Scientist: This site on hydroperoxy fatty acid reductase gpx1 is mostly loops, which mix greasy side chains with polar backbone groups. How does a 70-residue minibinder cover the former while satisfying the latter?

The target is: MTAQANNTIYGFSANALDGSPVALRDFEGKVLLIVNTASQCGFTPQYQGLQALYNRFGDRGFTVLGFPCNQFGQQEPGGSGEIKNFCETRYGVTFPLFEKVEVNGPNAHPLFKFLTAASPGMAIPFLGGAEDIKWNFTKFLVDRQGKVVKRYGSIAKPDEIAADIEKLL

The starting binder is: MKKTKKEIVKEIIERFRKIKDKNLDKPVIKILDEYPELSNEKKEAIFLVYLKANANPDELIEEVLKLFDQ

Predicted structure:
């Protein structure tokens, strides 16, 4: 039985937006904000605040990891090239983006199965279990040891997370 | 002389009823941004219930918000 990766994100990998594999252990020692994203959502302007967090804290060992997802309102229909172009030209995104993933259901990316189990969200009757991600721009804060410390729903704006990030730096 | 939380929620529901756009997330988000008096947790509950309710979202929103006041 392996115990090394059972409480951290460092046992997982994901494909960068260009298709190359990235081991999440490569981010060891950094505080991370892991976010499921979309380009056609009412929350899409949050990319601006996410980039601002990266600009503010990046030199102090922080990054955002953006995971495009089409499961909520089908608001991320494009492929990696369209996503890259949109994020760079519209919002100037320079933090890491990954290939589009599923975050709920049997085909959910293993990282997101781990994140949702480690930090359940709000239980709302009739809307699925507390673990499921409920909408675009759900965020998970991860400490420098790769442990999930907090989950934020879509409503929480990136600038409202800054104090929590700073406490972990 | 602040509005009560109950008065704010009723105002929000009335504004939601006037939305004509089939793509509800954008106008719902815009309306909720106008109410900093509500916690993010309450706004999240209102947002999710209204987007996913098929009928009578007003009653469902009020029931869900009672859970946060316990």
């Amino acid at each position: 039985m392996t115990a090394q990766a059972n409480n951290t994100i460092y046992g997982f990998s994901a494909n960068a937006l260009d298709g190359s594999p990235v081991a999440l252990r490569d981010f060891e020692g950094k505080v991370l904000l892991i976010v499921n994203t979309a380009s056609q959502c009412g929350f899409t302007p949050q990319y601006q605040g996410l980039q601002a967090l990266y600009n503010r804290f990046g030199d102090r060992g922080f990054t955002v990891l953006g995971f495009p997802c089409n499961q909520f309102g089908q608001q991320e229909p494009g492929g990696s090239g369209e996503i890259k172009n949109f994020c760079e030209t519209r919002y100037g995104v320079t933090f890491p983006l990954f290939e589009k993933v599923e975050v709920n259901g049997p085909n959910a990316h293993p990282l997101f199965k781990f994140l949702t189990a480690a930090s359940p969200g709000m239980a709302i009757p009739f809307l699925g279990g507390a673990e499921d991600i409920k909408w675009n721009f759900t965020k998970f804060l991860v400490d420098r040891q790769g442990k999930v410390v907090k989950r934020y729903g879509s409503i929480a704006k990136p600038d409202e997370i800054a104090a929590d990030i700073e406490k972990l730096l | 002389m602040k509005k009560t939380k109950k008065e704010i929620v009723k105002e929000i529901i009335e504004r939601f009823r006037k939305i004509k756009d089939k793509n509800l997330d954008k106008p719902v988000i815009k309306i909720l941004d106008e109410y900093p008096e509500l916690s993010n947790e309450k706004k999240e509950a209102i947002f999710l219930v209204y987007l996913k309710a098929n009928a009578n979202p007003d009653e469902l929103i009020e029931e869900v918000l009672k859970l946060f006041d316990q």

Colleague: Each candidate is compared with the baseline, the best design so far. All structures and changes in binding are predictions, not measurements.

Scientist: Following N23Q, how does the binder compare with the starting design?

Colleague: It is predicted to bind better. Asn23, in a binder loop, has no stable partner, whereas Gln23 hydrogen-bonds to the backbone of target Gln40. The extra methylene probably brings the amide within reach. This becomes the baseline.

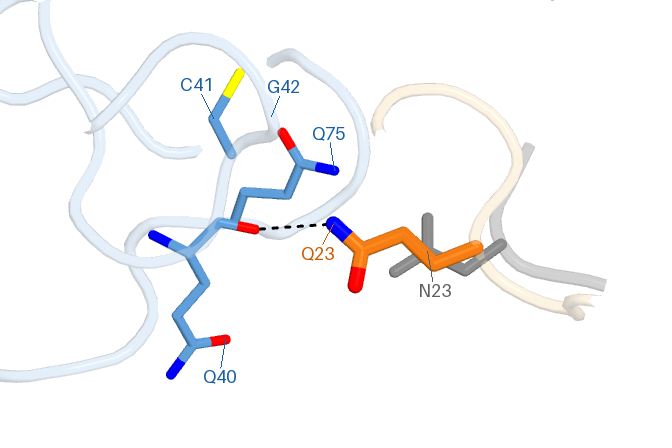
N23Q near target Gln40, Cys41, Gly42 and Gln75, with the old side chain gray, the new one orange and target residues blue. In every panel, a dashed line is a polar contact in that particular model; only those that persist from model to model count as bonds in the text.

Scientist: How should A55F rank against the baseline?

Colleague: Below it in predicted binding, so it is dropped. Neither side chain at this loop position holds onto the target. Elsewhere, binder Lys52 loses its hydrogen bond to target Lys134 and packing shifts around target Phe126, but the cause is unclear.

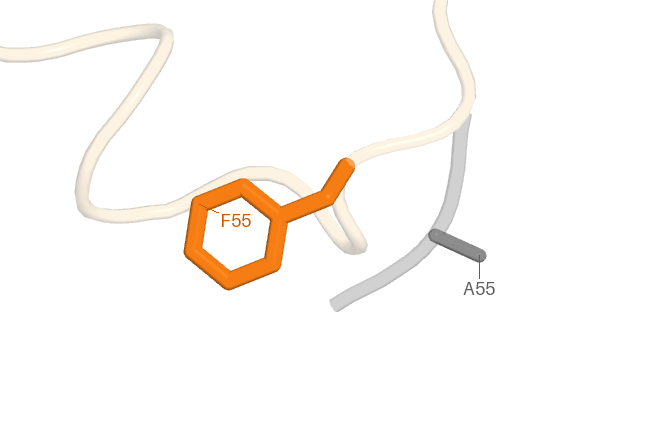
A55F, with the old binder laid onto the new pose.

Scientist: What do I29L and D33S do to affinity?

Colleague: They sharply reduce predicted affinity. In binder helix 2, Leu29 keeps target Phe43 but loses Gly42, and Ser33 gives up the aspartate's salt bridge to target Lys157. Helix 4 also loses packing. Either mutation could be responsible, and neither is kept.

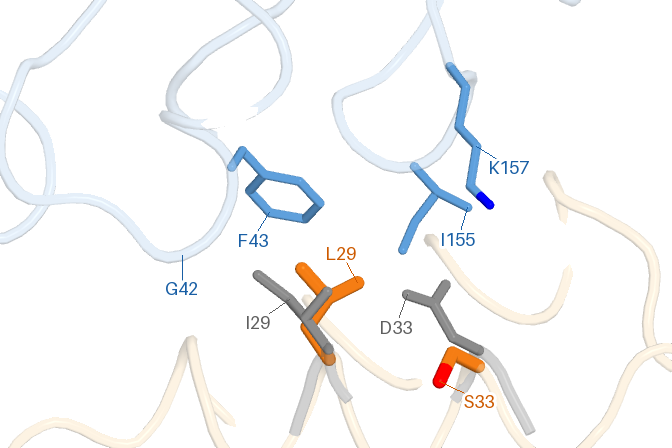
I29L and D33S beside target Gly42, Phe43, Ile155 and Lys157.

Scientist: Suppose I claim that K26Y, I29V, L32I and E44P make a better binder. Do you agree?

Colleague: No, predicted binding is far worse, and no reliable bound arrangement emerges. In the baseline, binder Lys26 and Ile29 meet target Gly42, Leu32 grazes target Ile155, and Glu44 hydrogen-bonds to the backbone of target Ser154 and Ile155. Proline cannot replace those bonds and may distort helix 3, though the helix 2 mutations could also contribute.

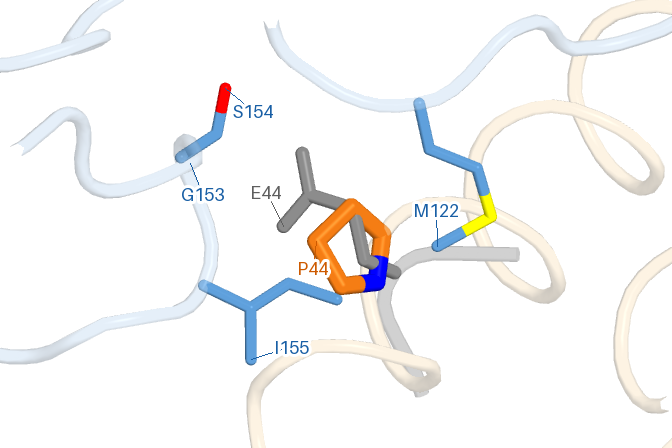
E44P with target Met122, Gly153, Ser154 and Ile155.

Scientist: After K26L, D33E, E44L and K52D, how does binding compare?

Colleague: It is computed to be far worse, again without a trustworthy placement. Leu44 lacks the carboxylate that engages the target backbone, and Asp52 reverses the charge of a lysine that bonds to the backbone of target Lys134. The binder's partners for target Gly42 and Lys157 change too, so blame cannot be assigned.

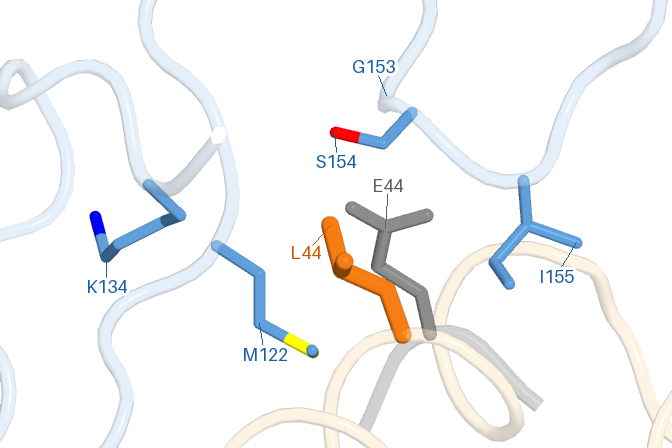
E44L with target Met122, Lys134, Gly153, Ser154 and Ile155.

Scientist: Where does L48K rank?

Colleague: Far below the baseline in predicted binding. Like leucine, this helix 3 lysine lies against target Ile124 and Lys134. That puts a positive charge beside a hydrophobic side chain and another lysine, which is probably costly. Binder Val64 also loses target Ile124.

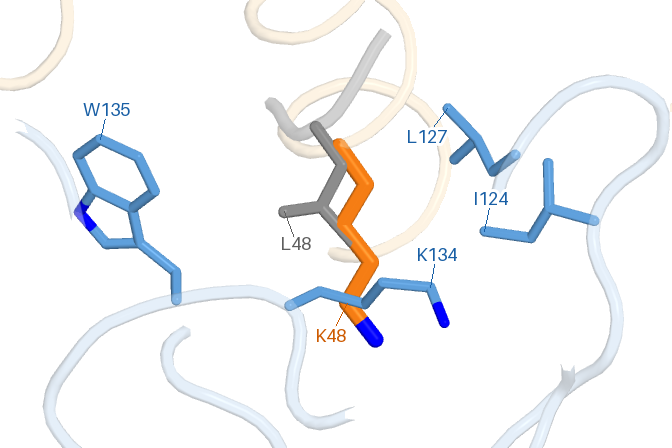
L48K among target Ile124, Leu127, Lys134 and Trp135.

Scientist: What happens to affinity with D25E, I29L, F47Y and V49P?

Colleague: Predicted affinity falls steeply. Binder residue 25 trades hydrogen bonds with target Gly42 and Gln75 for one with Trp135. Leu29 and Tyr47 keep target Phe43 and gain Ile155, but lose Gly42 and Trp135 respectively. Pro49 meets target Ile124 more fully than valine does, yet may disrupt helix 3 because it lacks a backbone NH. These effects cannot be separated.

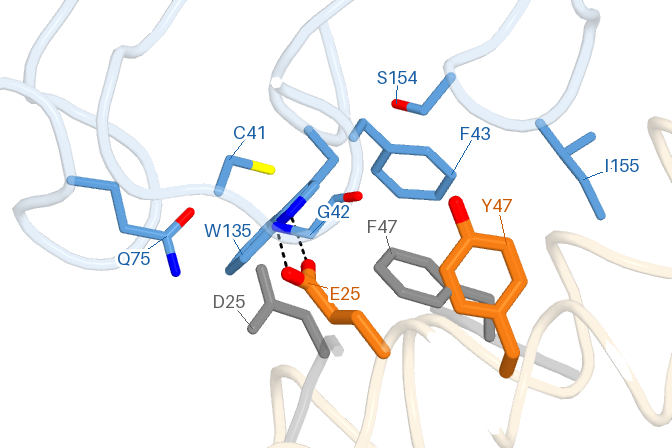
D25E and F47Y with target Gly42, Phe43, Gln75, Trp135 and Ile155.

Scientist: K26Q makes a better binder: agree or disagree?

Colleague: Disagree; it is predicted to bind far worse. Gln26 rests on target Gly42 just as lysine does, so the local contact doesn't explain it. Elsewhere, binder Gln23 and Lys52 lose their hydrogen bonds to the target backbone, which may reflect a shift in how the binder sits.

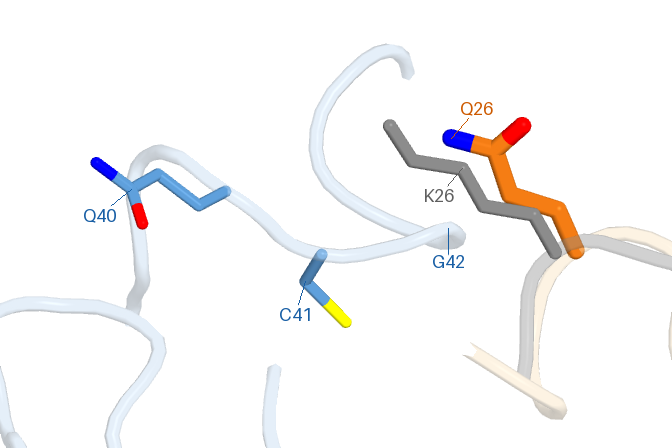
K26Q beside target Gln40, Cys41 and Gly42.

Scientist: With D25N and F68M, how does the candidate compare?

Colleague: Its modelled binding is worse, so the baseline still carries only N23Q. Asn25 loses the hydrogen bonds to target Gly42 and Gln75, and Met68 in helix 4 loses target Met122. Binder Leu24 gains a backbone hydrogen bond with target Gly42, apparently too little compensation.

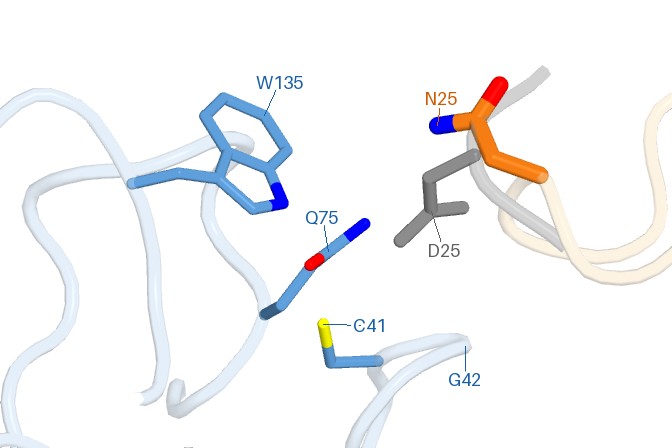
D25N near target Cys41, Gly42, Gln75 and Trp135.

Scientist: How should a candidate with A45I, K52L, A55F and E62K rank?

Colleague: Above the baseline in predicted binding, and all four mutations carry forward. In helix 3, Ile45 settles against target Met122, which alanine only brushes. Leu52 exchanges the lysine's hydrogen bond for packing against target Leu127 and Trp135. Phe55 now reaches target Phe126, as do binder Val49, Ala53 and Glu63, although Leu60 lets go. Position 62 has no lasting contact either way.

Better hydrophobic coverage is a plausible reason, but no single mutation earns the credit. A55F alone is unfavorable, so its effect may depend on its neighbors.

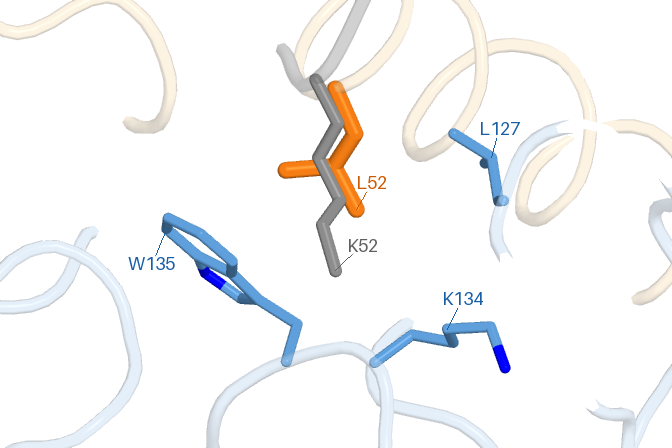
K52L with target Leu127, Lys134 and Trp135.

Scientist: What do D25E and L52F do to affinity?

Colleague: They reduce predicted affinity and are set aside. Glu25 keeps the aspartate's hydrogen bonds and adds one to target Trp135, while Phe52 keeps the leucine's partners. However, binder Gln23 loses target Gln40, and binder Leu51 loses target Trp135. The larger side chains may displace their neighbors.

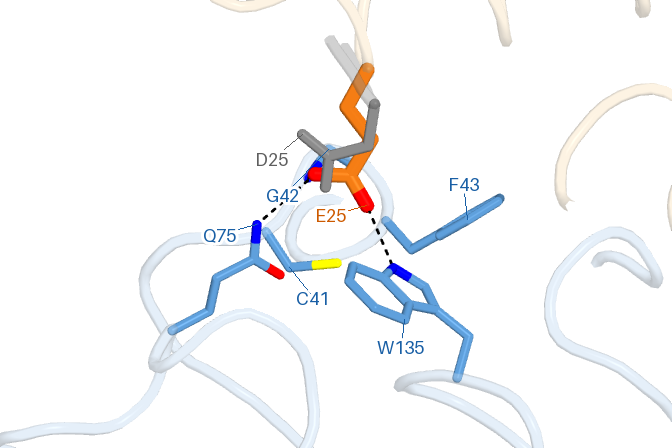
D25E with target Gly42, Phe43, Gln75 and Trp135.

Scientist: Say I claim that R17E with S39N improves binding. Do you agree?

Colleague: Yes, it is predicted to bind better and becomes the baseline. Neither position 17 in helix 1 nor position 39 in a loop steadily touches the target, before or after. The binder becomes more negative, but contacts don't account for the gain.

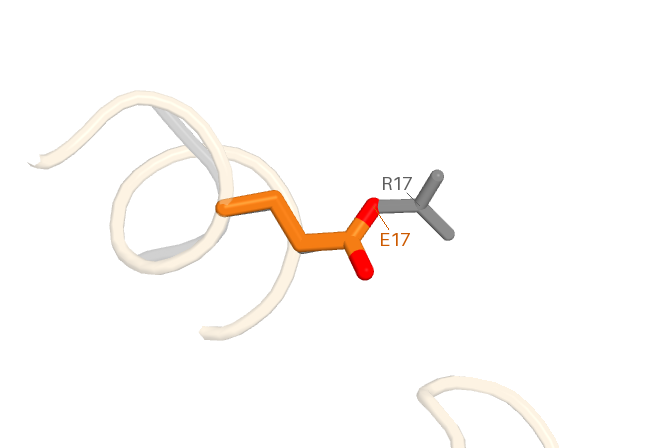
R17E on the binder.

Scientist: Following K42E and N54D, how does binding compare?

Colleague: It is predicted to be comparable, so the baseline stays. These helix 3 and loop positions have no regular target partner in either form. Added negative charge does not seem to be a general benefit.

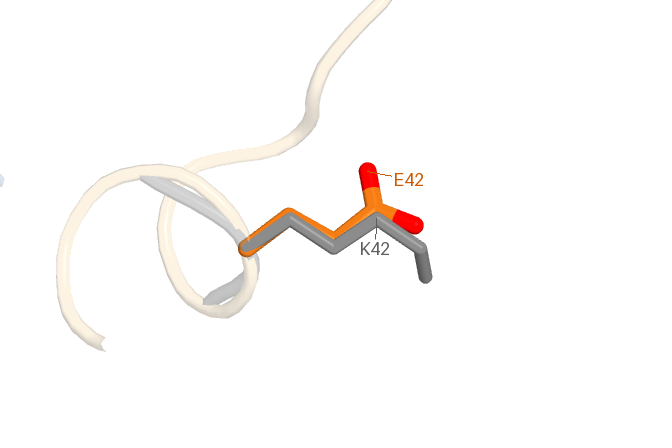
K42E on the binder.

Scientist: Where should F68I rank?

Colleague: About level in computed binding, and it isn't adopted. Binder Phe68 touches target Met122 in the starting design but has no persistent contact in this baseline. Isoleucine has none either, which may explain the tolerance.

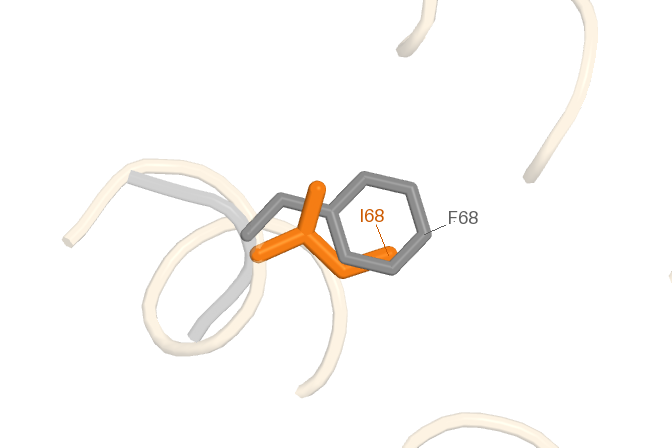
F68I on the binder.

Scientist: How do F47I, L51Q, A53L and E63S affect affinity?

Colleague: They greatly reduce predicted affinity. Ile47 keeps target Phe43 but loses Trp135, and Gln51 only skims that tryptophan, which leucine lies against. Binder Asp25 loses it too. Leu53 stays on target Phe126, while Ser63 leaves it. Uncovering the tryptophan is a likely cost, though it isn't isolated here.

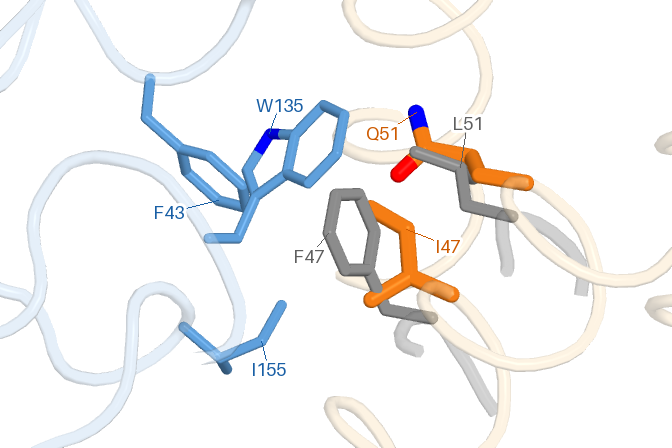
F47I and L51Q with target Phe43, Trp135 and Ile155.

Scientist: D21E makes a better binder: agree or disagree?

Colleague: Disagree; predicted binding is about equal, and Asp21 stays. The mutation preserves the charge at a loop position where neither residue engages the target consistently.

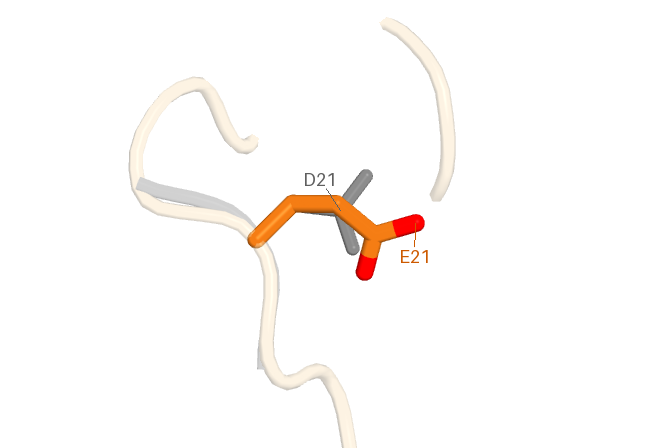
D21E on the binder.

Scientist: After V49A and L52S, how does the binder compare?

Colleague: It is expected to bind far worse. Ala49 still touches target Phe126 and Ser52 still touches target Leu127, but position 52 loses target Trp135, and binder Glu63 loses target Phe126. Both side chains shrink and one turns polar, probably leaving this greasy patch poorly covered.

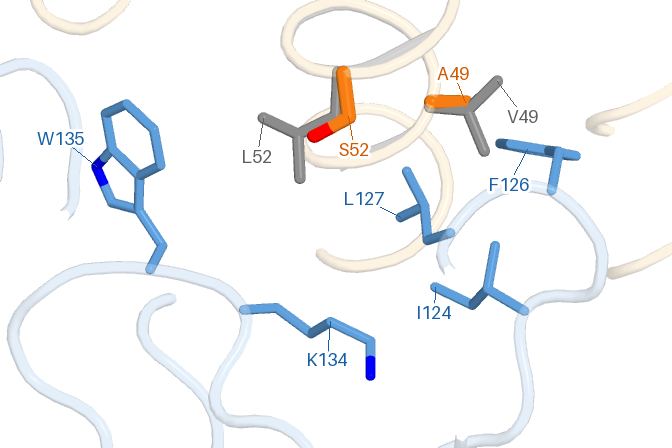
L52S and V49A with target Ile124, Phe126, Leu127 and Trp135.

Scientist: How should Q23K, E44K, F55Y and E63D together rank?

Colleague: Far below the baseline in predicted binding, with no dependable model of the complex. The mutations alter the binder's partners for target Gln40 and Phe126, and Lys44 cannot accept hydrogen bonds from the target backbone as glutamate can. Every candidate replacing Glu44 loses a reliable placement, which suggests an anchoring role, although each carries other mutations.

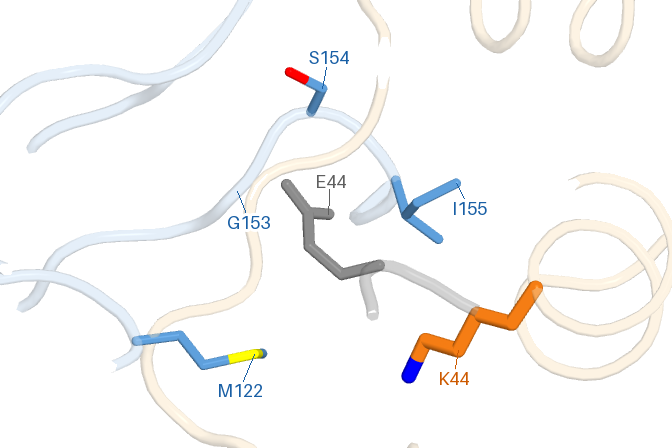
E44K laid onto the earlier design's pose, with target Met122, Gly153, Ser154 and Ile155.

Scientist: Which design is best overall?

Colleague: The one carrying R17E, N23Q, S39N, A45I, K52L, A55F and E62K. It is predicted to bind far better than the start, with a confidently modelled interface.

Its sequence is: MKKTKKEIVKEIIERFEKIKDKQLDKPVIKILDEYPELNNEKKEIIFLVYLLANFNPDELIKEVLKLFDQ

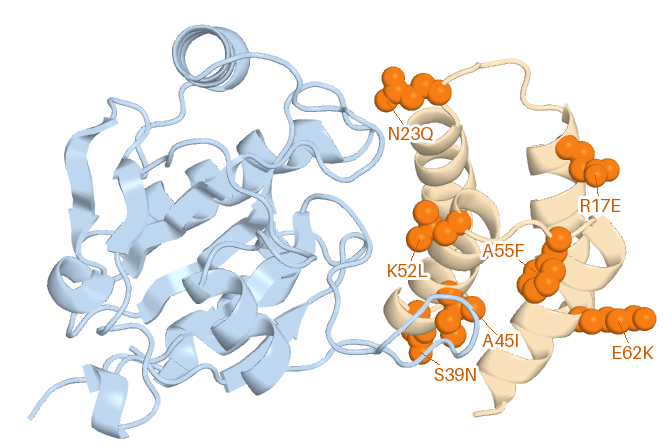
The final complex, with the target pale blue, the binder pale orange and side chains that differ from the start as orange spheres.

Scientist: So what does this target want from a binder?

Colleague: The predictions favor a hydrophobic face along binder helix 3 and the following loop. Phe47, Leu51 and Leu52 cover target Trp135, Ile45 meets target Met122, Leu48 meets target Ile124, and Val49, Ala53 and Phe55 gather around target Phe126, joined by binder Glu63 and Leu67. From helix 2, Ile29 helps Phe47 cover target Phe43.

They also favor well-placed polar groups on the binder: Glu44 for the backbone of target Ser154 and Ile155, Gln23 for the backbone of target Gln40, Asp25 for target Gly42 and Gln75, and Asp33 for target Lys157.

Single mutations support glutamine at 23, lysine at 26 and leucine at 48; the other preferences rest on grouped mutations or modelled contacts. On that evidence, the predictions argue against replacing Glu44, putting a positive charge at 48, placing proline in helix 3, or making the hydrophobic face smaller or more polar.